# A helical minibinder against a DUF5648 domain

The target is a DUF5648 domain-containing protein from Erysipelotrichaceae, and the sequence used may represent a single domain of it.

Target sequence: MYRVYNPNSGEHFYTANEKEKDALVELGWQYEGVGWKAPGEGTPVYRLYNKYGGEHHYTMNEKEKDALVKLGWTDEGIGWNSADENGRPVYRDYNPNAHANNHNYTANKKEHTALIGFGWNDESIGWYAAY

Its site includes a helical face bearing K63, E64, A67, L68, K70 and L71. Beside this lies a patch of strands and loops rich in aromatic residues, among them Y52, H57, W73, Y94, H99 and H103.

Starting binder, 64 residues: QPKREAPLSVEEVIEAFRYIKEEFKEENPAIFDWLLDEGINEVRGWDYTPEEQEEIDEVIEEVR

Predicted starting complex, target first:
Amino acid sequence: MYRVYNPNSGEHFYTANEKEKDALVELGWQYEGVGWKAPGEGTPVYRLYNKYGGEHHYTMNEKEKDALVKLGWTDEGIGWNSADENGRPVYRDYNPNAHANNHNYTANKKEHTALIGFGWNDESIGWYAAY
Amino acid sequence: QPKREAPLSVEEVIEAFRYIKEEFKEENPAIFDWLLDEGINEVRGWDYTPEEQEEIDEVIEEVR
Repeated sequence: MYRVYNPNSGEHFYTANEKEKDALVELGWQYEGVGWKAPGEGTPVYRLYNKYGGEHHYTMNEKEKDALVKLGWTDEGIGWNSADENGRPVYRDYNPNAHANNHNYTANKKEHTALIGFGWNDESIGWYAAY
Repeated sequence: QPKREAPLSVEEVIEAFRYIKEEFKEENPAIFDWLLDEGINEVRGWDYTPEEQEEIDEVIEEVR
């Protein structure tokens, strides 16, 4: 899994696709390295795109995917697969004080704890990494 | 910033908010809060008549 950052929008974007990562880096996104490893099989993590805001969302929760589609987001299919519950948790945090780019996903528990301390809402585990 | 032409009808917006309440308000309040915030923020950016906005405001209060 690759993580890239757009310093102009504040979006952290996640992809397993090396060509997609390279294209964004060529467009000026900052490559932040391999965030975690995804297994070849497992529960799907869906990717959604807001064409009006230009941002992405990631969830294993099919009902959440359906809710975002009802709000006009584009279902971009399965981005990657989650490991099972014995894998490494990737924590999901929500900034209720931002109108866009308001989620963070991290396997780093210290980062997760710090965001909660800054007033982000704990949305628990987004998915499990293989390692 | 100028409002955009609304991509969803009032009926589609109402359905979305009710779905969010039905699926998340009791089962996962954190996801409910995020989806409610997202829906409200999107609708604020869309161009609805005053009558349409009143209907949307009513469903928002219903699901809160």

The binder met this site with its N-terminal loop and first two helices. Nothing was measured here: every structure and every change in binding is a computed prediction. Each variant was made from, and compared with, the best design so far, called the parent sequence. All mutations are in the binder.

## Helix 2 and the aromatic patch

The first variant combined P7Y, W34H and N41Q, and was predicted to bind far worse. In the parent sequence, P7 of the N-terminal loop rested on target Y52. In helix 2, N41 hydrogen-bonded to target H99, while W34 lay against target H57, L68, Y94 and H103 and hydrogen-bonded to E64. The variant could not be placed reliably on the target. Histidine's smaller ring may have filled the tryptophan site poorly, but the three effects could not be separated.

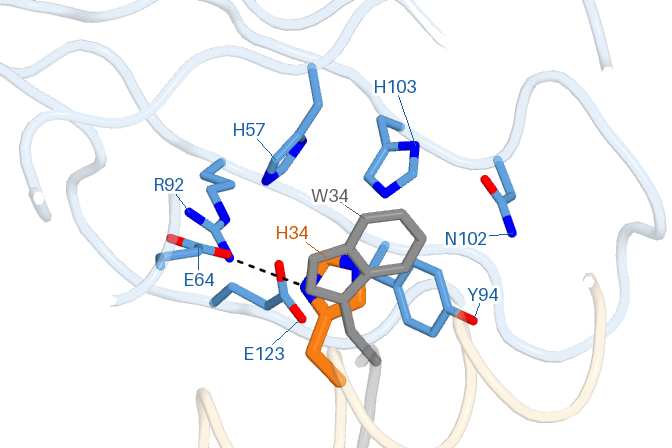
W34H near target H57, E64, Y94 and H103, with the old side chain in gray, the new one in orange and target residues in blue. In every panel, a dashed line is a polar contact in that particular model; a bond that most other predictions lack is treated as absent in the text.

With Y19E and W34F, predicted affinity was far lower. Y19, in helix 1, had covered target D66, A67 and K70 and hydrogen-bonded to the backbone of K63. Again, no dependable binding geometry emerged. Glutamate lacks tyrosine's flat packing surface, and phenylalanine lacks tryptophan's hydrogen-bonding NH, so either could have contributed.

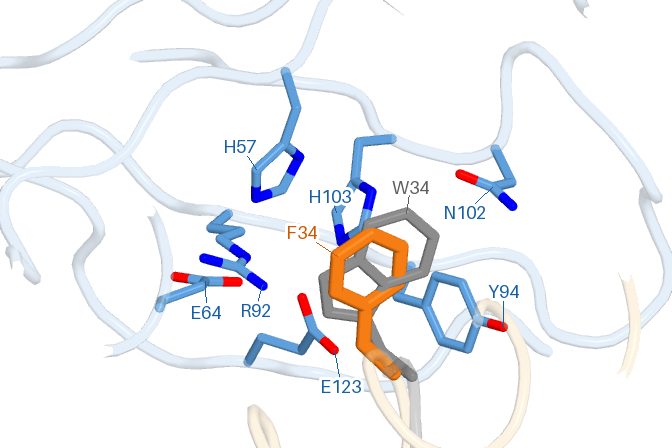
W34F with target H57, E64, Y94 and H103.

D33R and N41R, both in helix 2, gave a better predicted binder. D33 had made no lasting contact, whereas R33 just reached target Y94, P96 and N121. R41 stayed against target H99, exchanging asparagine's side-chain hydrogen bond for bonds to the H99 backbone and to Y94. Arginine's length and multiple donors plausibly let it span these two residues. Both mutations were carried forward.

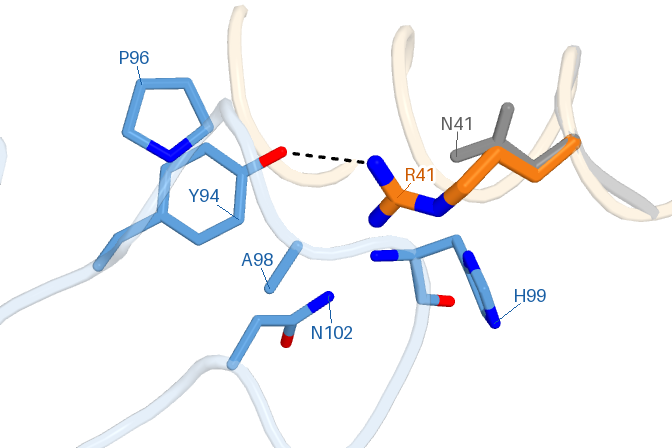
N41R with target Y94, P96, H99 and N102.

The variant with R4H, L35P and E42Y was a much poorer predicted binder. Loop residue R4 had engaged target Y52. In helix 2, L35 had rested on target E64 and L68, and E42 had hydrogen-bonded to W73. The variant's placement was too uncertain to assign new contacts. Proline is a reasonable suspect, because it cannot donate the backbone hydrogen bond that a helix needs.

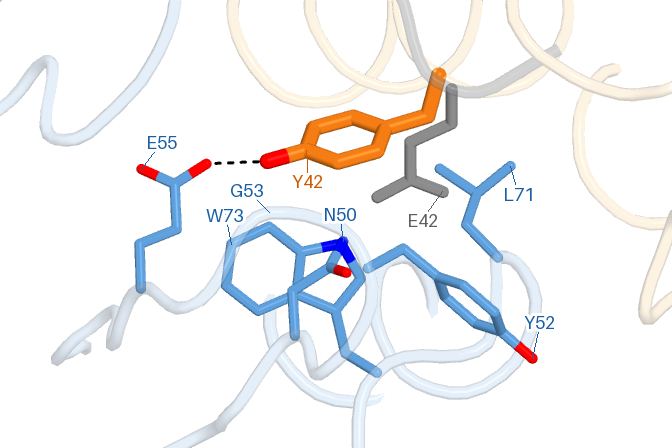
E42Y with target N50, Y52, L71 and W73.

## Helix 1 and the target's lysines

Predicted affinity was higher with E15D, Q53M and E58A. The shorter D15 in helix 1 preserved the salt bridge to target K70, and binder E42 gained contact with target L71. Positions 53 and 58, in helix 3, had no persistent target contact before or after. These contacts did not clearly explain the gain. All three mutations joined the parent sequence.

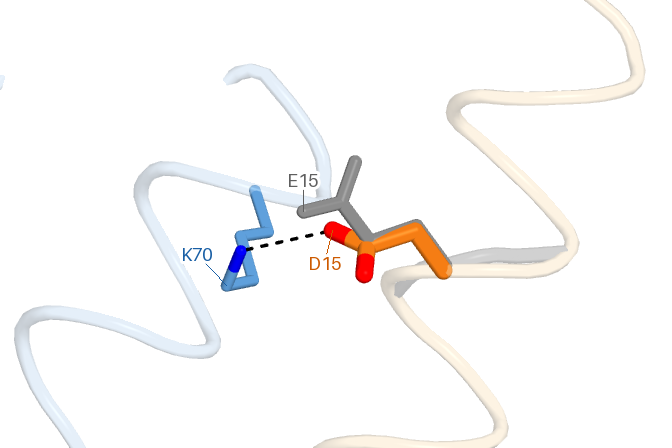
E15D beside target K70.

D15A together with R41Q was predicted to bind much worse. Alanine removed the salt bridge to target K70. Q41 still hydrogen-bonded to target H99 but no longer to Y94. Binder A16 and E42 also lost contact with target L71, and binder E38 came near the like-charged target E55. The loss of polar links on both helices probably mattered.

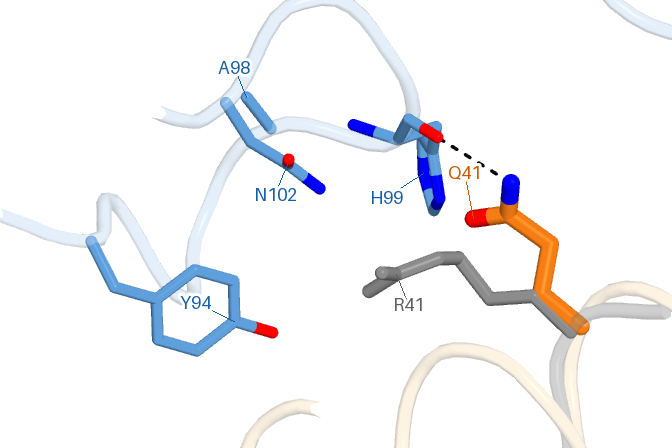
R41Q with target Y94, H99 and N102.

Next came F24L, E52Q and E54A, and the variant was predicted to bind better. In helix 1, F24 had touched target N61, K63 and E64, whereas L24 touched only K63. Binder I20 now reached target A67, and binder loop residue E27 formed a salt bridge with K63, although binder E38 lost a hydrogen bond to W73 and E42 left L71. The smaller leucine may have let helix 1 settle differently. The helix 3 mutations made no lasting target contact, but they removed negative charge and may also have contributed. All three were kept.

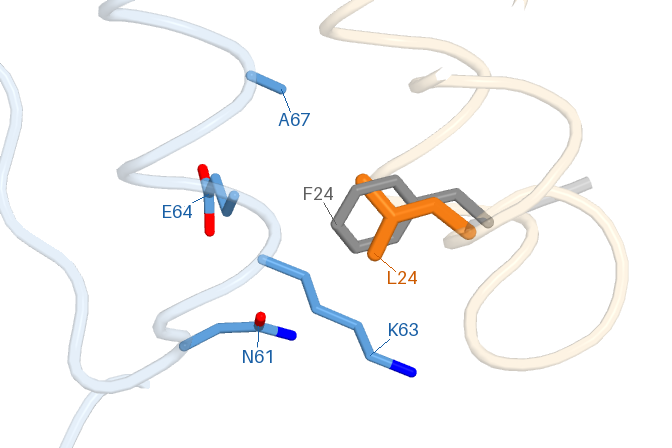
F24L with target N61, K63, E64 and A67.

## Helix 2 around target W73

E27A, A30N and E42K made a far poorer predicted binder. A27 gave up the salt bridge to target K63. At the start of helix 2, A30 had fitted against target E123, but N30 only grazed D122 and E123. K42 traded glutamate's hydrogen bond to target W73 for one to N50 and lay against L71 and W73. Binder Y19 and E38 gained hydrogen bonds to target D66 and W73, respectively, but the new contacts apparently did not compensate.

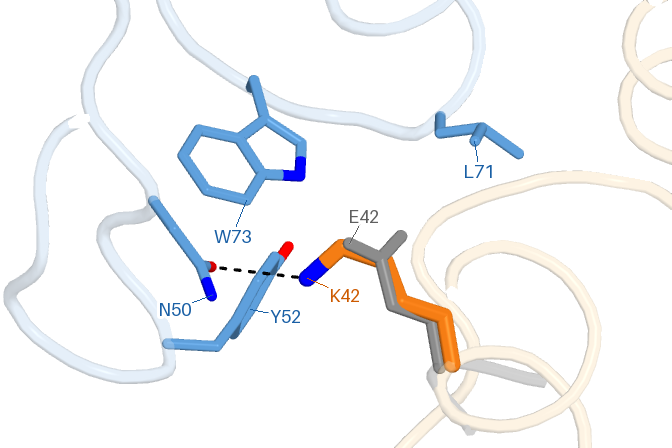
E42K with target N50, L71 and W73.

For R33D, E38K and R41N, predicted affinity was lower. K38 stayed against target W73 and added a salt bridge to E55 and a hydrogen bond to the H99 backbone. However, D33 lost arginine's contact with target P96, N41 made no persistent contact, and binder D37 lost its hydrogen bond to target Y94. Reverting both arginines may have masked a useful lysine.

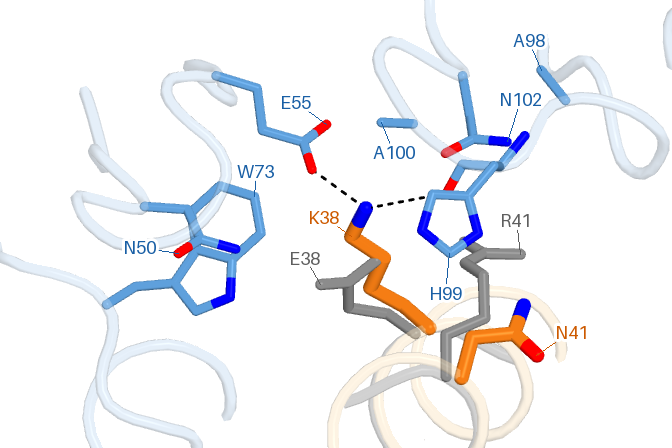
E38K and R41N with target E55, W73 and H99.

The pair R4K and E42K was predicted to bind far worse. K4 only brushed target Y52, perhaps because lysine lacks arginine's flat guanidinium group. K42 again bonded to target N50 in place of W73, while binder W34 lost contact with W73 and R41 lost its bond to the H99 backbone. Position 42 may influence how the rest of helix 2 sits.

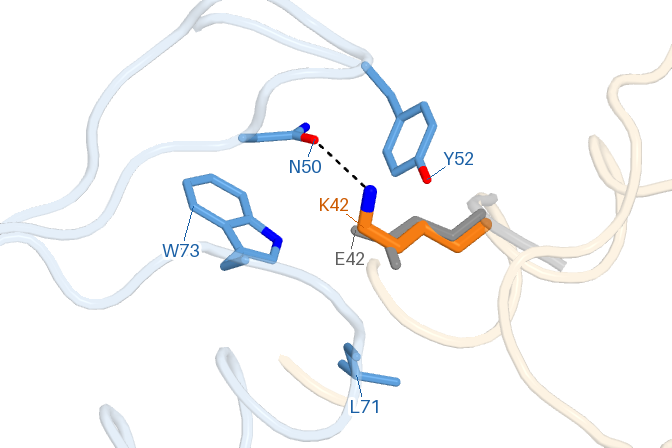
E42K with target N50, Y52, L71 and W73.

Predicted affinity was also much lower with Y19E and E42L. E19 formed a salt bridge with target K70 but gave up tyrosine's contact with D66 and A67, and binder A16 lost contact with target L71. L42 touched L71 but could not hydrogen-bond to W73, which bonded to binder E38 instead. A new charge pair seemed insufficient to offset the lost ring and the change at position 42.

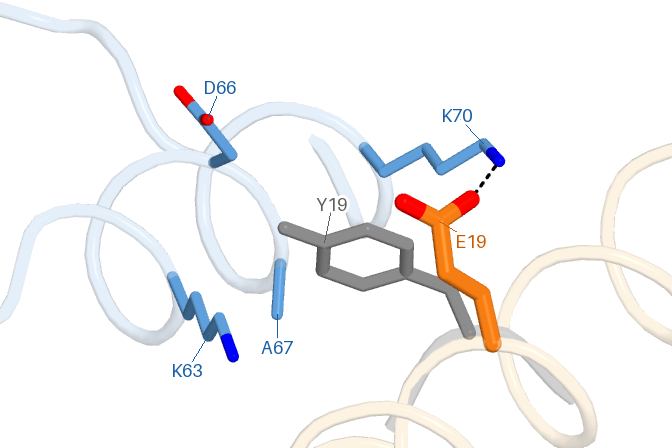
Y19E with target K63, D66, A67 and K70.

A variant carrying W34F, E42L and W46F was a much poorer predicted binder. F34 retained target H57, Y94 and H103, but lost L68, W73 and the hydrogen bond to E64. L42 again exchanged the W73 bond for contact with L71. In the loop after helix 2, W46 had skimmed target L71, whereas F46 lay against Y52. The losses at position 34 suggested that the site suits the full indole ring, though that mutation was not isolated.

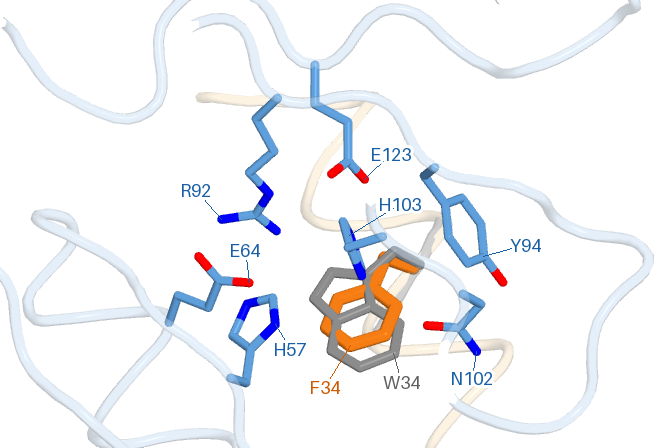
W34F with target H57, E64, Y94 and H103.

## The polar rim

D15L with R33H was predicted to bind far worse. L15 lost the salt bridge to target K70 and found no lasting replacement. H33 exchanged contact with target P96 for a hydrogen bond to N121. As with D15A, the result was consistent with K70 favoring an acidic partner.

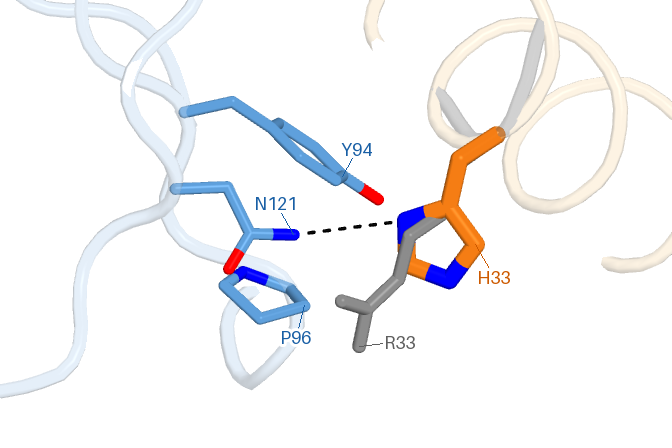
R33H with target Y94, P96 and N121.

With E23A, G39E and R41M, predicted affinity was far lower. A23, in helix 1, still touched target K63 but could not form a salt bridge. In helix 2, E39 made fuller contact with target L71 than glycine had, while binder I20 lost that contact. M41 lay against target H99 without arginine's hydrogen bonds, and binder D37 lost its bond to Y94. Packing alone seemed a poor substitute for these polar interactions.

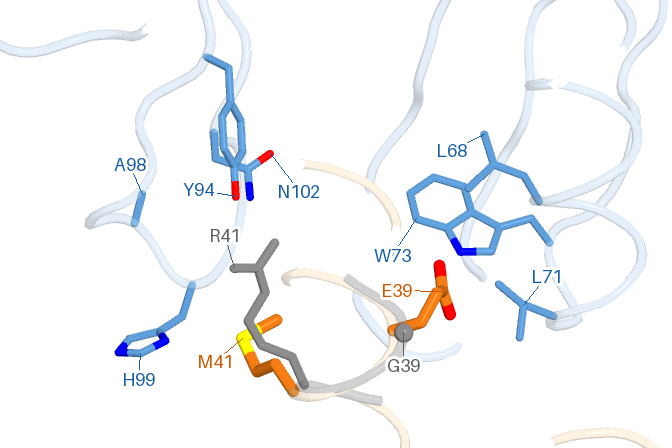
R41M and G39E with target L71, Y94 and H99.

E23Q, E27Y and E42R together gave a far poorer predicted binder. Q23 remained against target K63 and Y27 only grazed N61, so neither salt bridge to K63 survived. R42 replaced the bond to target W73 with bonds to N50 and the L71 backbone, and binder P7 lost contact with target Y52. Leaving K63 without an acidic partner was a plausible cost.

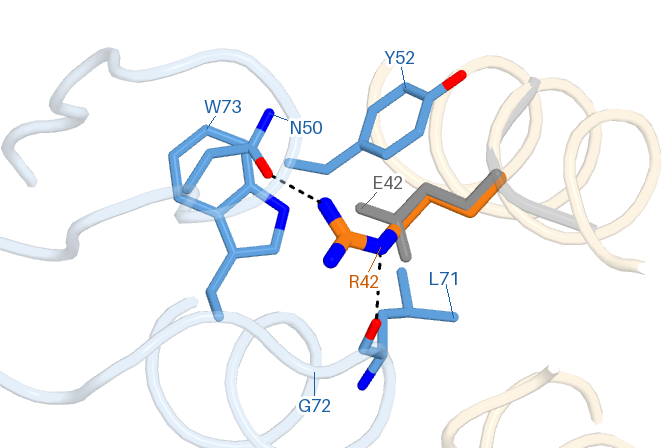
E42R with target N50, L71 and W73.

The combination of R4Y, Y19K and W34F was predicted to bind much worse. It altered the residues facing target Y52, the D66–K70 surface and the aromatic patch, and no trustworthy arrangement of the complex was found. K19 may have been repelled by target K70, but the cause could not be assigned.

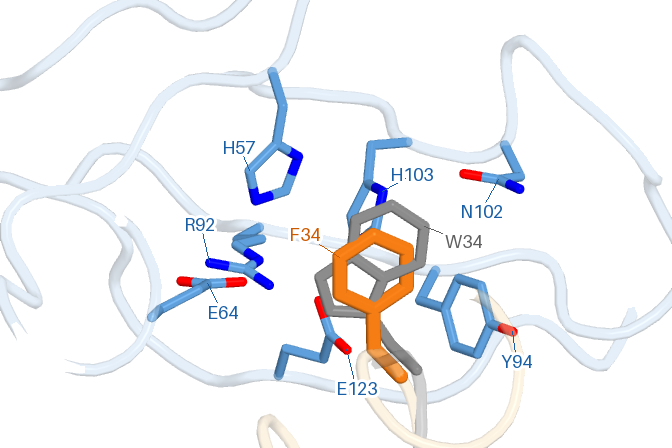
W34F with target H57, E64, Y94 and H103.

## The whole interface

The best design was the variant that introduced F24L, E52Q and E54A, having inherited D33R, N41R, E15D, Q53M and E58A. It was predicted to bind far better than the starting design, with a confidently modelled interface.

Final sequence: QPKREAPLSVEEVIDAFRYIKEELKEENPAIFRWLLDEGIREVRGWDYTPEQMAEIDAVIEEVR

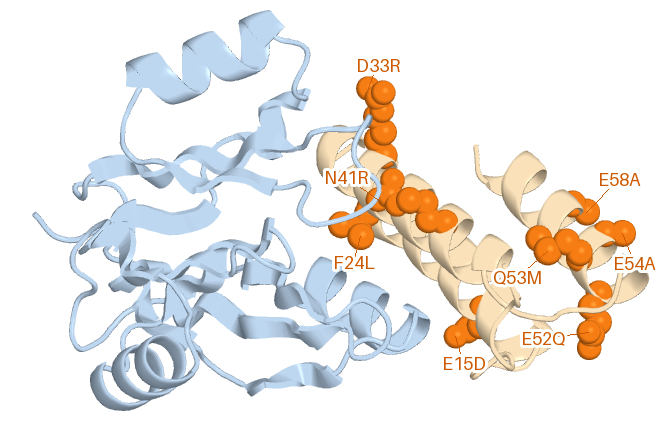
The final complex, with the target in pale blue, the binder in pale orange and side chains that differ from the start as orange spheres.

Because mutations always came in groups, preferences at single positions remain inferences. The predictions favor a core built on binder W34, which spans target H57, L68, W73, Y94 and H103 and hydrogen-bonds to E64. Around it, they favor an aromatic ring at binder position 19 and nonpolar side chains at 8, 16, 20, 24, 31 and 35 against the target helix.

At the rim, they favor acids at binder position 15 for target K70, and at 23 and 27 for K63. Arginine suits position 41, where it links target Y94 and H99 alongside binder D37, as well as positions 33 and 4, against target P96 and Y52. Glutamate suits position 42, facing target W73.

The predictions argue against shrinking W34, putting a charge at position 19, placing proline within helix 2, removing the lysines' acidic partners, or replacing E42 with a basic or hydrophobic residue, even when the substitute makes new contacts.